Scientist: An arginine sits on one of the target's helices, just a turn from an aspartate. What suits a site like that? The target is a Fic/DOC family protein from Actinomycetes, possibly one domain of it, and the design is a 69-residue minibinder.

Target: MAEDIRDFDGALDPARARGLLAALERVRADAERGATLDVELLRGWQRHVLGTARPPEFRTQPAFAKEGRKRYGIGPDTRARLDACLAESASGAGRPRLTARAARAYLDVCFFHPFDDGNARAAFLTLVFVLARERVPLRHVGLLRRVSFQAGDPEGALVFARFVENAAG

Starting design: MKYKSYKDLTSEDAKKIKGKKALEIFKIFFNMLIEGKISLEEFIEVAKAFGFTEDEIKILIDKYLKELK

Predicted starting complex, target first:
Amino acid sequence: MAEDIRDFDGALDPARARGLLAALERVRADAERGATLDVELLRGWQRHVLGTARPPEFRTQPAFAKEGRKRYGIGPDTRARLDACLAESASGAGRPRLTARAARAYLDVCFFHPFDDGNARAAFLTLVFVLARERVPLRHVGLLRRVSFQAGDPEGALVFARFVENAAG
Amino acid sequence: MKYKSYKDLTSEDAKKIKGKKALEIFKIFFNMLIEGKISLEEFIEVAKAFGFTEDEIKILIDKYLKELK
């Protein structure tokens, strides 16, 4: 995991790799202590990802990617809806399978796009957290960090779920 | 906007997926193999997990090797 992050994220920017690795230390500690998976927890990790003095706020304006062709909406219930989705993935009760819950958590973070920056990294950290609470390691992190997954792509979402099933354990 | 949860995905559903996204991932993983970041054994394991047969892996490797020239 750490070498894959240094190799990909560090090649883009050394500070990016350091921030993501610092966030992963928090993810591991939070999983070990049984922290509640919610937007507040993600904000705590995102502080490290972006290297800010304070946890970044949930965005308050629509966000755009792909040169304006991808729009992420915002409304009065957007944060609460993400919190509900994260709670469902974290609480599992054995259903659905852990790998399906972890994949869903990742895709929910991508879909809701909670921050102004670093949402793919936040989604990755959320995936790692859901697995780490069950003491399941993640393999093939180098591939995961290189691939873009979109929640609005049903084929891509199924491919991602299959990736997580293979990579977990 | 409607959002569909994928929480009930099964192994059988995943095995049916081989399309543009799977090919995109295959190419990215192939580039990692060429760069020496993963072993051939690891590459084949992951490609098979995405539903590629050994014959398809051979064909695609040959195709992408030609694209490097």
């Amino acid at each position: 995991m750490a070498e894959d992050i240094r190799d990909f994220d560090g090649a883009l920017d050394p500070a990016r790799a350091r921030g993501l690795l610092a966030a992963l230390e928090r993810v591991r500690a939070d999983a070990e202590r049984g922290a509640t998976l919610d937007v507040e927890l993600l904000r705590g990790w995102q502080r490290h990802v972006l290297g800010t003095a304070r946890p970044p706020e949930f965005r308050t304006q629509p966000a755009f990617a792909k040169e304006g062709r991808k729009r992420y909406g915002i409304g009065p219930d957007t944060r609460a809806r993400l919190d509900a989705c994260l709670a469902e993935s974290a609480s599992g009760a054995g259903r659905p399978r852990l790998t399906a819950r972890a994949a869903r958590a990742y895709l929910d973070v991508c879909f809701f796009h909670p921050f102004d920056d670093g949402n793919a990294r936040a989604a990755f950290l959320t995936l790692v957290f859901v697995l780490a609470r069950e003491r399941v390691p993640l393999r093939h992190v180098g591939l995961l960090r290189r691939v873009s997954f979109q929640a609005g792509d049903p084929e891509g979402a199924l491919v991602f779920a299959r990736f997580v099933e293979n990579a977990a354990g | 906007m409607k959002y569909k949860s994928y929480k009930d995905l099964t192994s059988e559903d995943a095995k049916k997926i081989k399309g543009k996204k799977a090919l995109e991932i295959f190419k990215i993983f192939f580039n990692m193999l060429i760069e020496g970041k993963i072993s051939l054994e690891e590459f084949i394991e992951v490609a098979k997990a995405f539903g590629f047969t050994e014959d398809e892996i051979k064909i695609l490797i040959d195709k992408y090797l030609k694209e490097l020239k």

Colleague: Each step tests swaps in the binder against the running best. Structures and outcomes alike are computed predictions, not laboratory measurements.

Scientist: What does F50W/G51K do, in the binder's third helix and the adjoining loop?

Colleague: It comes out behind the starting design in the prediction. The swaps enlarge an aromatic ring and replace a flexible glycine with a charged residue, but neither design docks convincingly, so contacts can't tell us why.

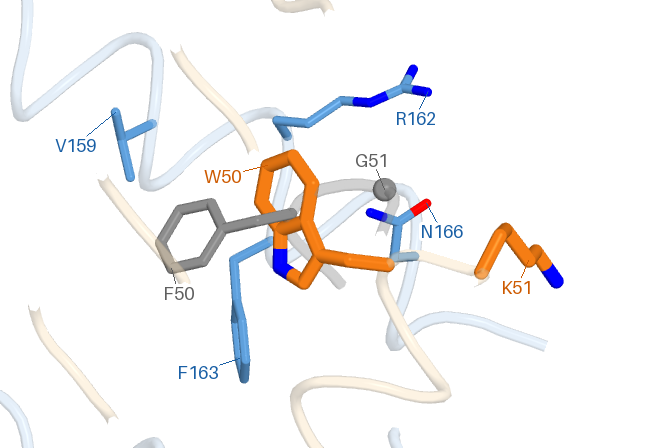
F50W/G51K near target V159, R162, F163 and N166, with the old binder laid onto the new pose; old side chains are gray, new ones orange and target residues blue. Here and below, any dashes link polar atoms that lie close in one sampled model; a bond that most other predictions lack is treated as absent in the text.

Scientist: And I28Y, in the second helix?

Colleague: The modelled interaction gets weaker. With either isoleucine or the bulkier tyrosine, the binder's placement is too uncertain to interpret. The starting design remains the running best.

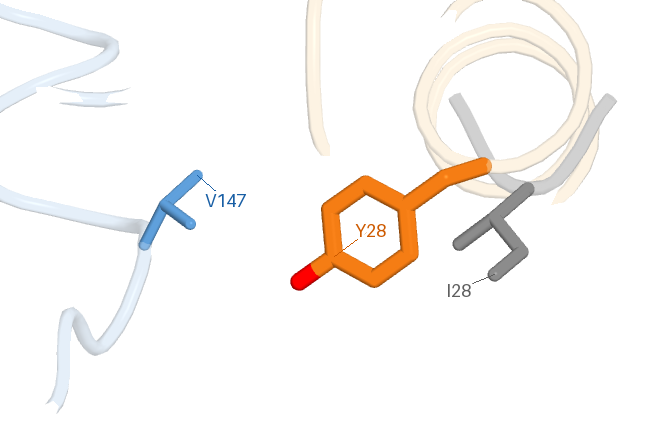
I28Y beside target V147, with the old binder laid onto the new pose.

Scientist: How about K7R/L9Q, in the first helix?

Colleague: That pair comes out ahead in the prediction and becomes the running best. The binder now has a well-defined position. Its R7 forms salt bridges with target E88 and D108, lies against C85 and R104, and makes a backbone hydrogen bond with R104, despite their like charges. Binder Q9 rests on target P154 and L158. Arginine's broad charged tip may suit the acidic pair, but the swaps come together, so neither gets sole credit.

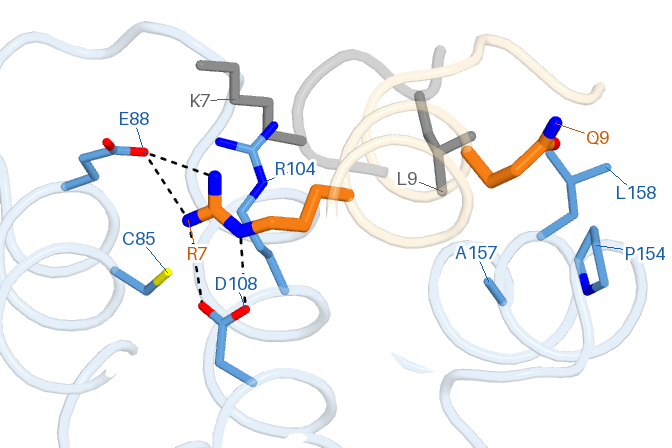
K7R/L9Q with target C85, E88, R104, D108, P154, A157 and L158, the old binder laid onto the new pose.

Scientist: What happens when I17V/I28Q/A49S is added?

Colleague: The modelled interaction gets much stronger, and all three carry forward. In a binder loop, V17 keeps isoleucine's contacts with target V159 and R162 and adds L158. Binder I28 lies against target R146 and V147, whereas Q28 touches V147 and S148 and hydrogen-bonds to the S148 backbone. In the third helix, S49 keeps alanine's contact with target N166 but loses a backbone hydrogen bond to R162. Glutamine's new bond is a plausible contributor, though this step can't separate the swaps.

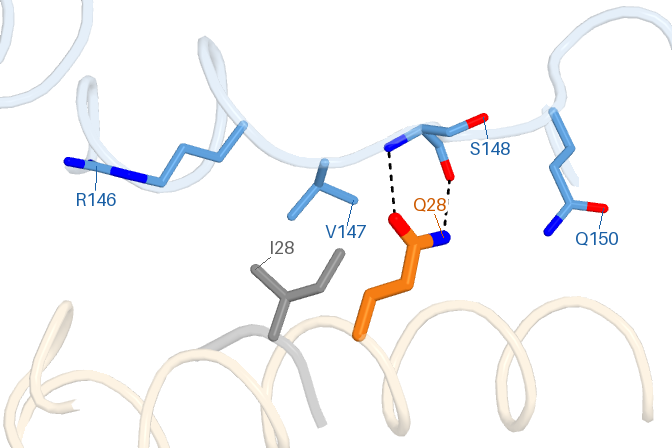
I28Q with target R146, V147, S148 and Q150.

Scientist: What about reversing a loop charge with K37E?

Colleague: It falls far behind in the prediction. Binder K37 rests against target R146, positive beside positive, and E37 replaces that with a salt bridge. That looks favorable, so the local contacts don't explain the result. Elsewhere, binder M1 loses touch with target C110 and A151.

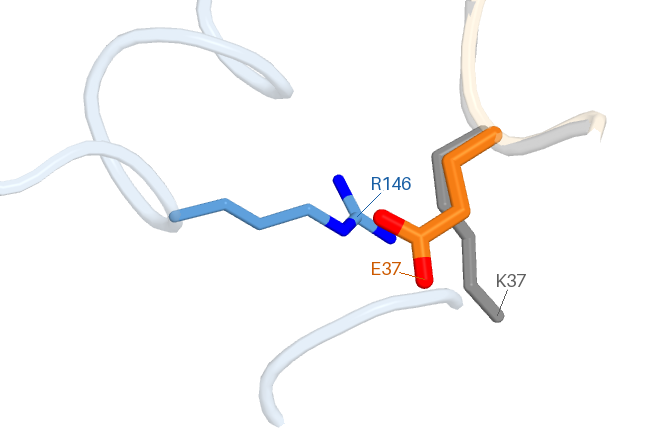
K37E beside target R146.

Scientist: And shortening a polar side chain with Q28S?

Colleague: That makes the modelled interaction weaker. Glutamine touches target V147 and S148 and bonds to the S148 backbone, while serine makes no lasting contact with the target. It is probably too short to span the gap, so the running best keeps Q28.

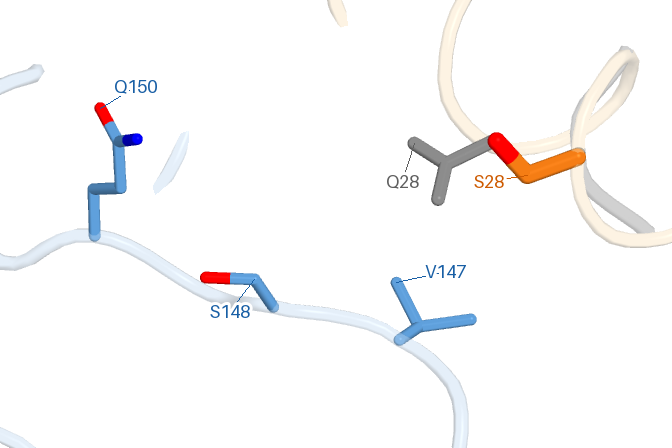
Q28S with target V147, S148 and Q150.

Scientist: Back in the first helix, how does S5M/T10Q fare?

Colleague: It comes out far behind in the prediction. Binder M5 settles against target P154, which serine only grazes. But binder T10 nestles against target A103, R104 and A161, and Q10 keeps only R104. Compact threonine may fit beside those alanines better than a long amide, although either swap could be responsible.

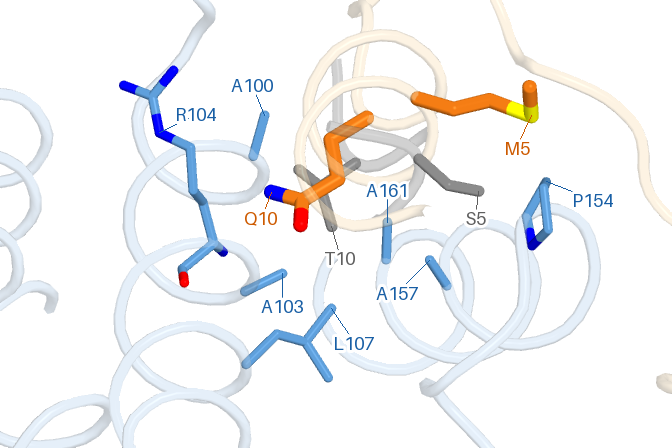
S5M/T10Q with target A100, A103, R104, L107, P154, A157 and A161.

Scientist: What does D13H/Q28L give?

Colleague: A much weaker modelled interaction. In the loop after the first helix, binder D13 only brushes target R97 and R162, while H13 lies against R97 and hydrogen-bonds to it. Binder L28 keeps target V147 but gives up S148, since leucine's side chain cannot hydrogen-bond. That loss may matter, but the pair alone can't settle it.

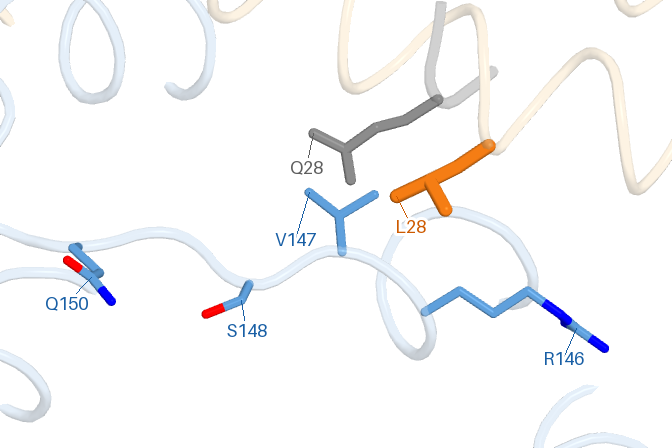
Q28L with target R146, V147, S148 and Q150.

Scientist: And E12D/A22E/E45N, spread across that loop and the second and third helices?

Colleague: The prediction puts it far behind, and the binder no longer docks reliably. In the running best, E12 makes a backbone hydrogen bond with target R97, A22 skims E155 and V159, and E45 forms a salt bridge with R139. Placing an acid near target E155 could hurt, as could removing the partner of R139, but no single swap can be blamed.

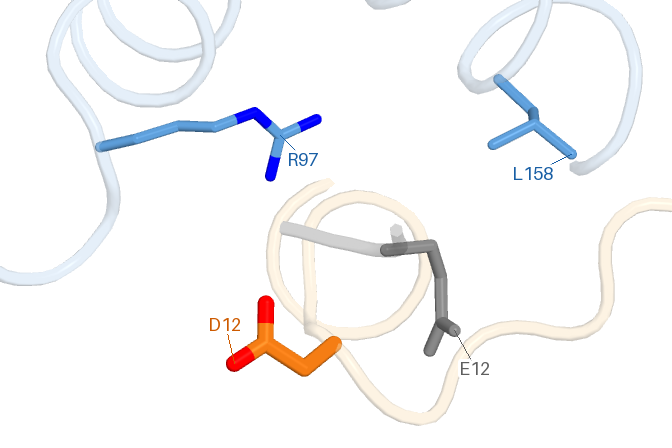
E12D near target R97 and L158, with the variant laid onto the earlier design's pose.

Scientist: What does Q28L do by itself?

Colleague: The modelled interaction again gets much weaker, so this swap needs no help from D13H to do harm. Leucine still touches target V147 but loses the contact and hydrogen bond with S148. Taken with serine, this suggests that binder position 28 needs both reach and a polar tip, which glutamine supplies.

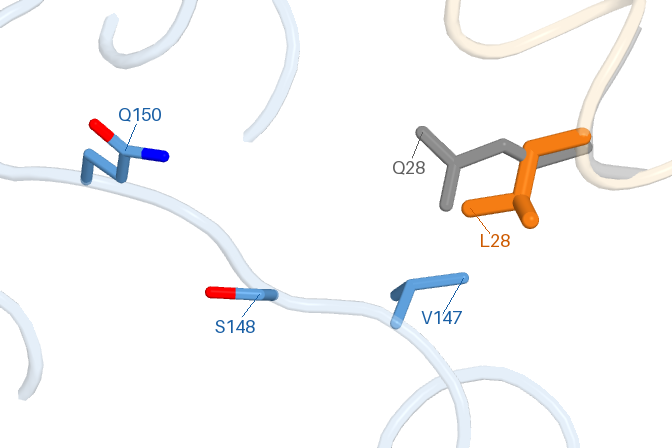
Q28L with target V147, S148 and Q150.

Scientist: How do larger rings at the binder's N-terminus fare, with M1F/Y3W?

Colleague: They come out behind in the prediction. Binder F1 keeps methionine's contacts with target C110, F111 and G152 but loses A151. Binder W3 touches target C85, F111 and F112, just as tyrosine does. The added bulk finds no new partners, though such small contact changes don't clearly explain the decline.

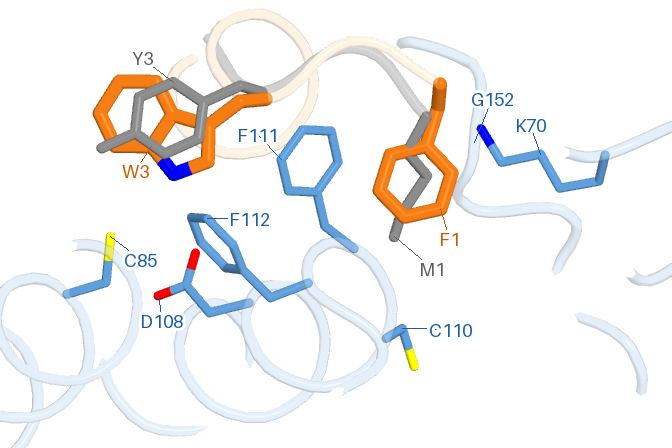
M1F/Y3W with target K70, C85, D108, C110, F111, F112 and G152.

Scientist: And R7D, in the first helix?

Colleague: The modelled interaction becomes far weaker, and the binder loses its defined placement. Arginine pairs with target E88 and D108, whereas aspartate is shorter and would bring a negative charge toward those acids. Since this is a lone swap, it supports position 7 as an anchor, probably through charge and reach.

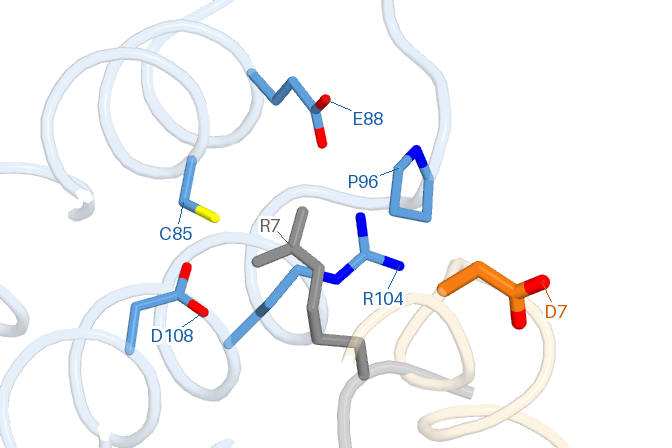
R7D near target C85, E88, P96, R104 and D108, with the variant laid onto the earlier design's pose.

Scientist: What about changing aromatics in the first two helices, with Y3F/Y6E/F29Y?

Colleague: That lands far behind in the prediction, with no trustworthy pose. In the running best, Y3 touches target C85, F111 and F112, while Y6 lies against L107, D108 and F111 and hydrogen-bonds to D108. Binder F29 sits among target L143, V147, F149 and F163. Glutamate at 6 would remove a ring and face an acid, and tyrosine at 29 would bring a hydroxyl into an oily patch. Both are plausible costs, and the effect of Y3F can't be separated from them.

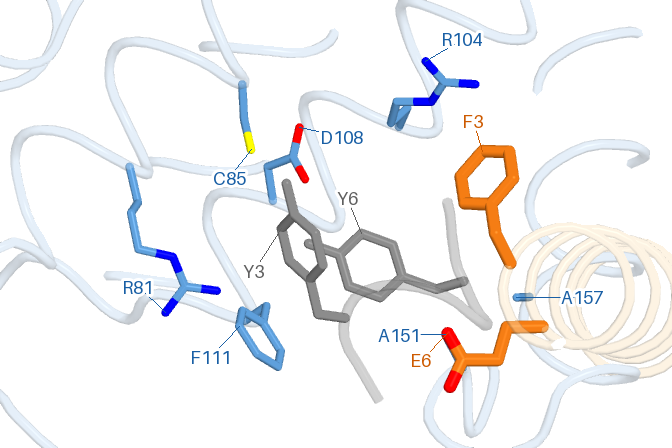
Y3F/Y6E near target R81, C85, R104, D108, F111, A151 and A157, with the variant laid onto the earlier design's pose.

Scientist: How does V17M do, in the loop before the second helix?

Colleague: It leaves the modelled interaction much weaker. Valine touches target L158, V159 and R162, while methionine loses V159. A short, branched side chain seems to fit this spot better than a long, flexible one.

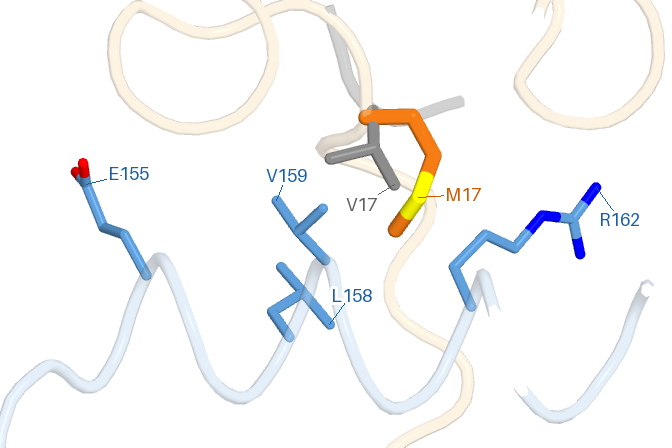
V17M with target E155, L158, V159 and R162.

Scientist: And E12S, in the same loop?

Colleague: It comes out far ahead in the prediction and becomes the running best. Binder position 12 makes a backbone hydrogen bond with target R97 either way, so its own contacts don't explain the gain. Nearby, binder T10 gains a hydrogen bond to target R104 while losing A161, and S11 gains a backbone bond with R97. A small neutral residue may let this stretch settle differently. Binder M1 also loses target C110 and A151 here, so those contacts appear dispensable.

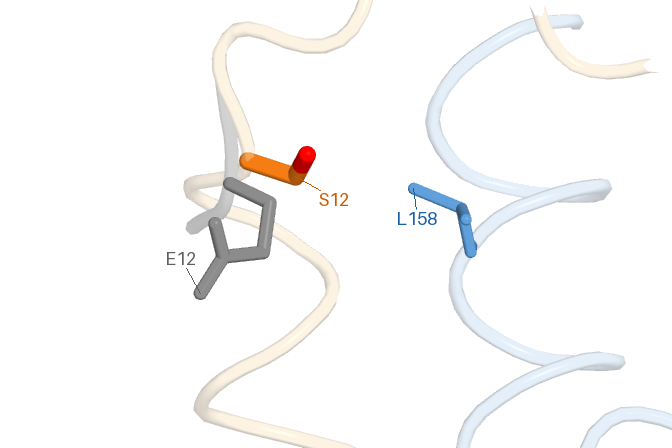
E12S near target L158.

Scientist: What about S11Y, next door at the end of the first helix?

Colleague: The modelled interaction gets weaker. Binder S11 touches target P96, hydrogen-bonds to R104 and makes that backbone bond with R97. Tyrosine keeps P96 and the R104 bond and adds packing against A100 and R104, but the R97 bond disappears. The extra bulk may prevent a close approach to the target's loop.

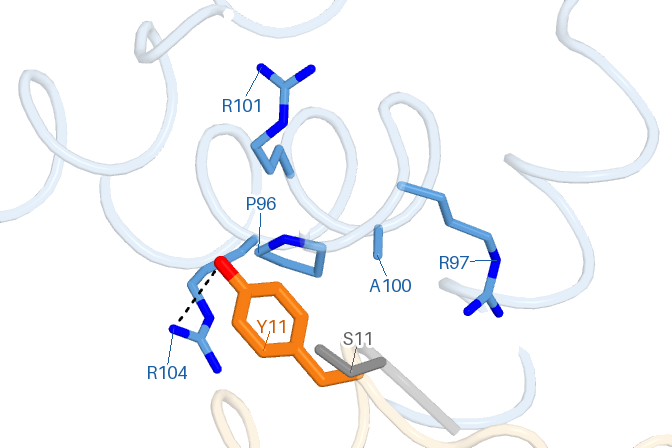
S11Y with target P96, R97, A100, R101 and R104.

Scientist: How does K37E fare now that S12 is in place?

Colleague: Once more it is far behind in the prediction. Binder E37 keeps lysine's contact with target R146 and adds a salt bridge, while binder F29 loses target F163. The swap might disturb packing elsewhere, but the cause remains unclear. In both backgrounds, an attractive charge pair fails to improve the prediction.

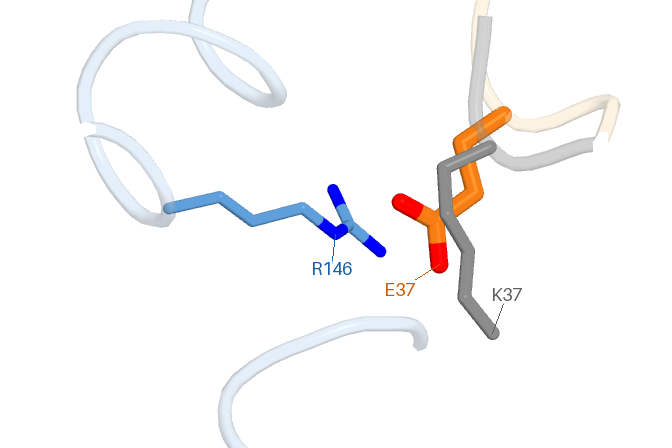
K37E beside target R146.

Scientist: Which design is best overall, then?

Colleague: The one carrying K7R/L9Q/E12S/I17V/I28Q/A49S. Its modelled interaction is far stronger than the starting design's and its interface is confidently predicted, though whether it really binds is unknown.

Final design: MKYKSYRDQTSSDAKKVKGKKALEIFKQFFNMLIEGKISLEEFIEVAKSFGFTEDEIKILIDKYLKELK

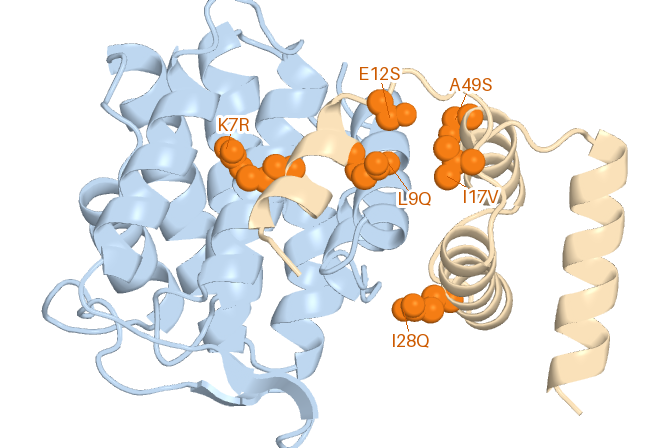
The whole final complex, with the target pale blue, the binder pale orange and side chains that differ from the start as orange spheres.

Scientist: So what does this target want from a binder?

Colleague: The predictions favor arginine at binder position 7, reaching target E88 and D108, and glutamine at 28, bonding to the S148 backbone. They favor compact valine at 17 against target L158, V159 and R162, and serines at 11 and 12 beside R97. Single swaps support each of those choices.

Other positions rest on contacts and combined swaps, so they are less certain. Binder Y3 and Y6 cover target F111, T10 meets R104, and E45 pairs with R139. Binder I25, F29, M32 and F50 supply hydrophobic side chains across the patch formed by target L143, V147, F149, V159 and F163.

The predictions argue against aspartate at binder position 7, serine or leucine at 28, methionine at 17 and tyrosine at 11. They also favor keeping lysine at 37 over glutamate, however inviting a salt bridge with target R146 looks.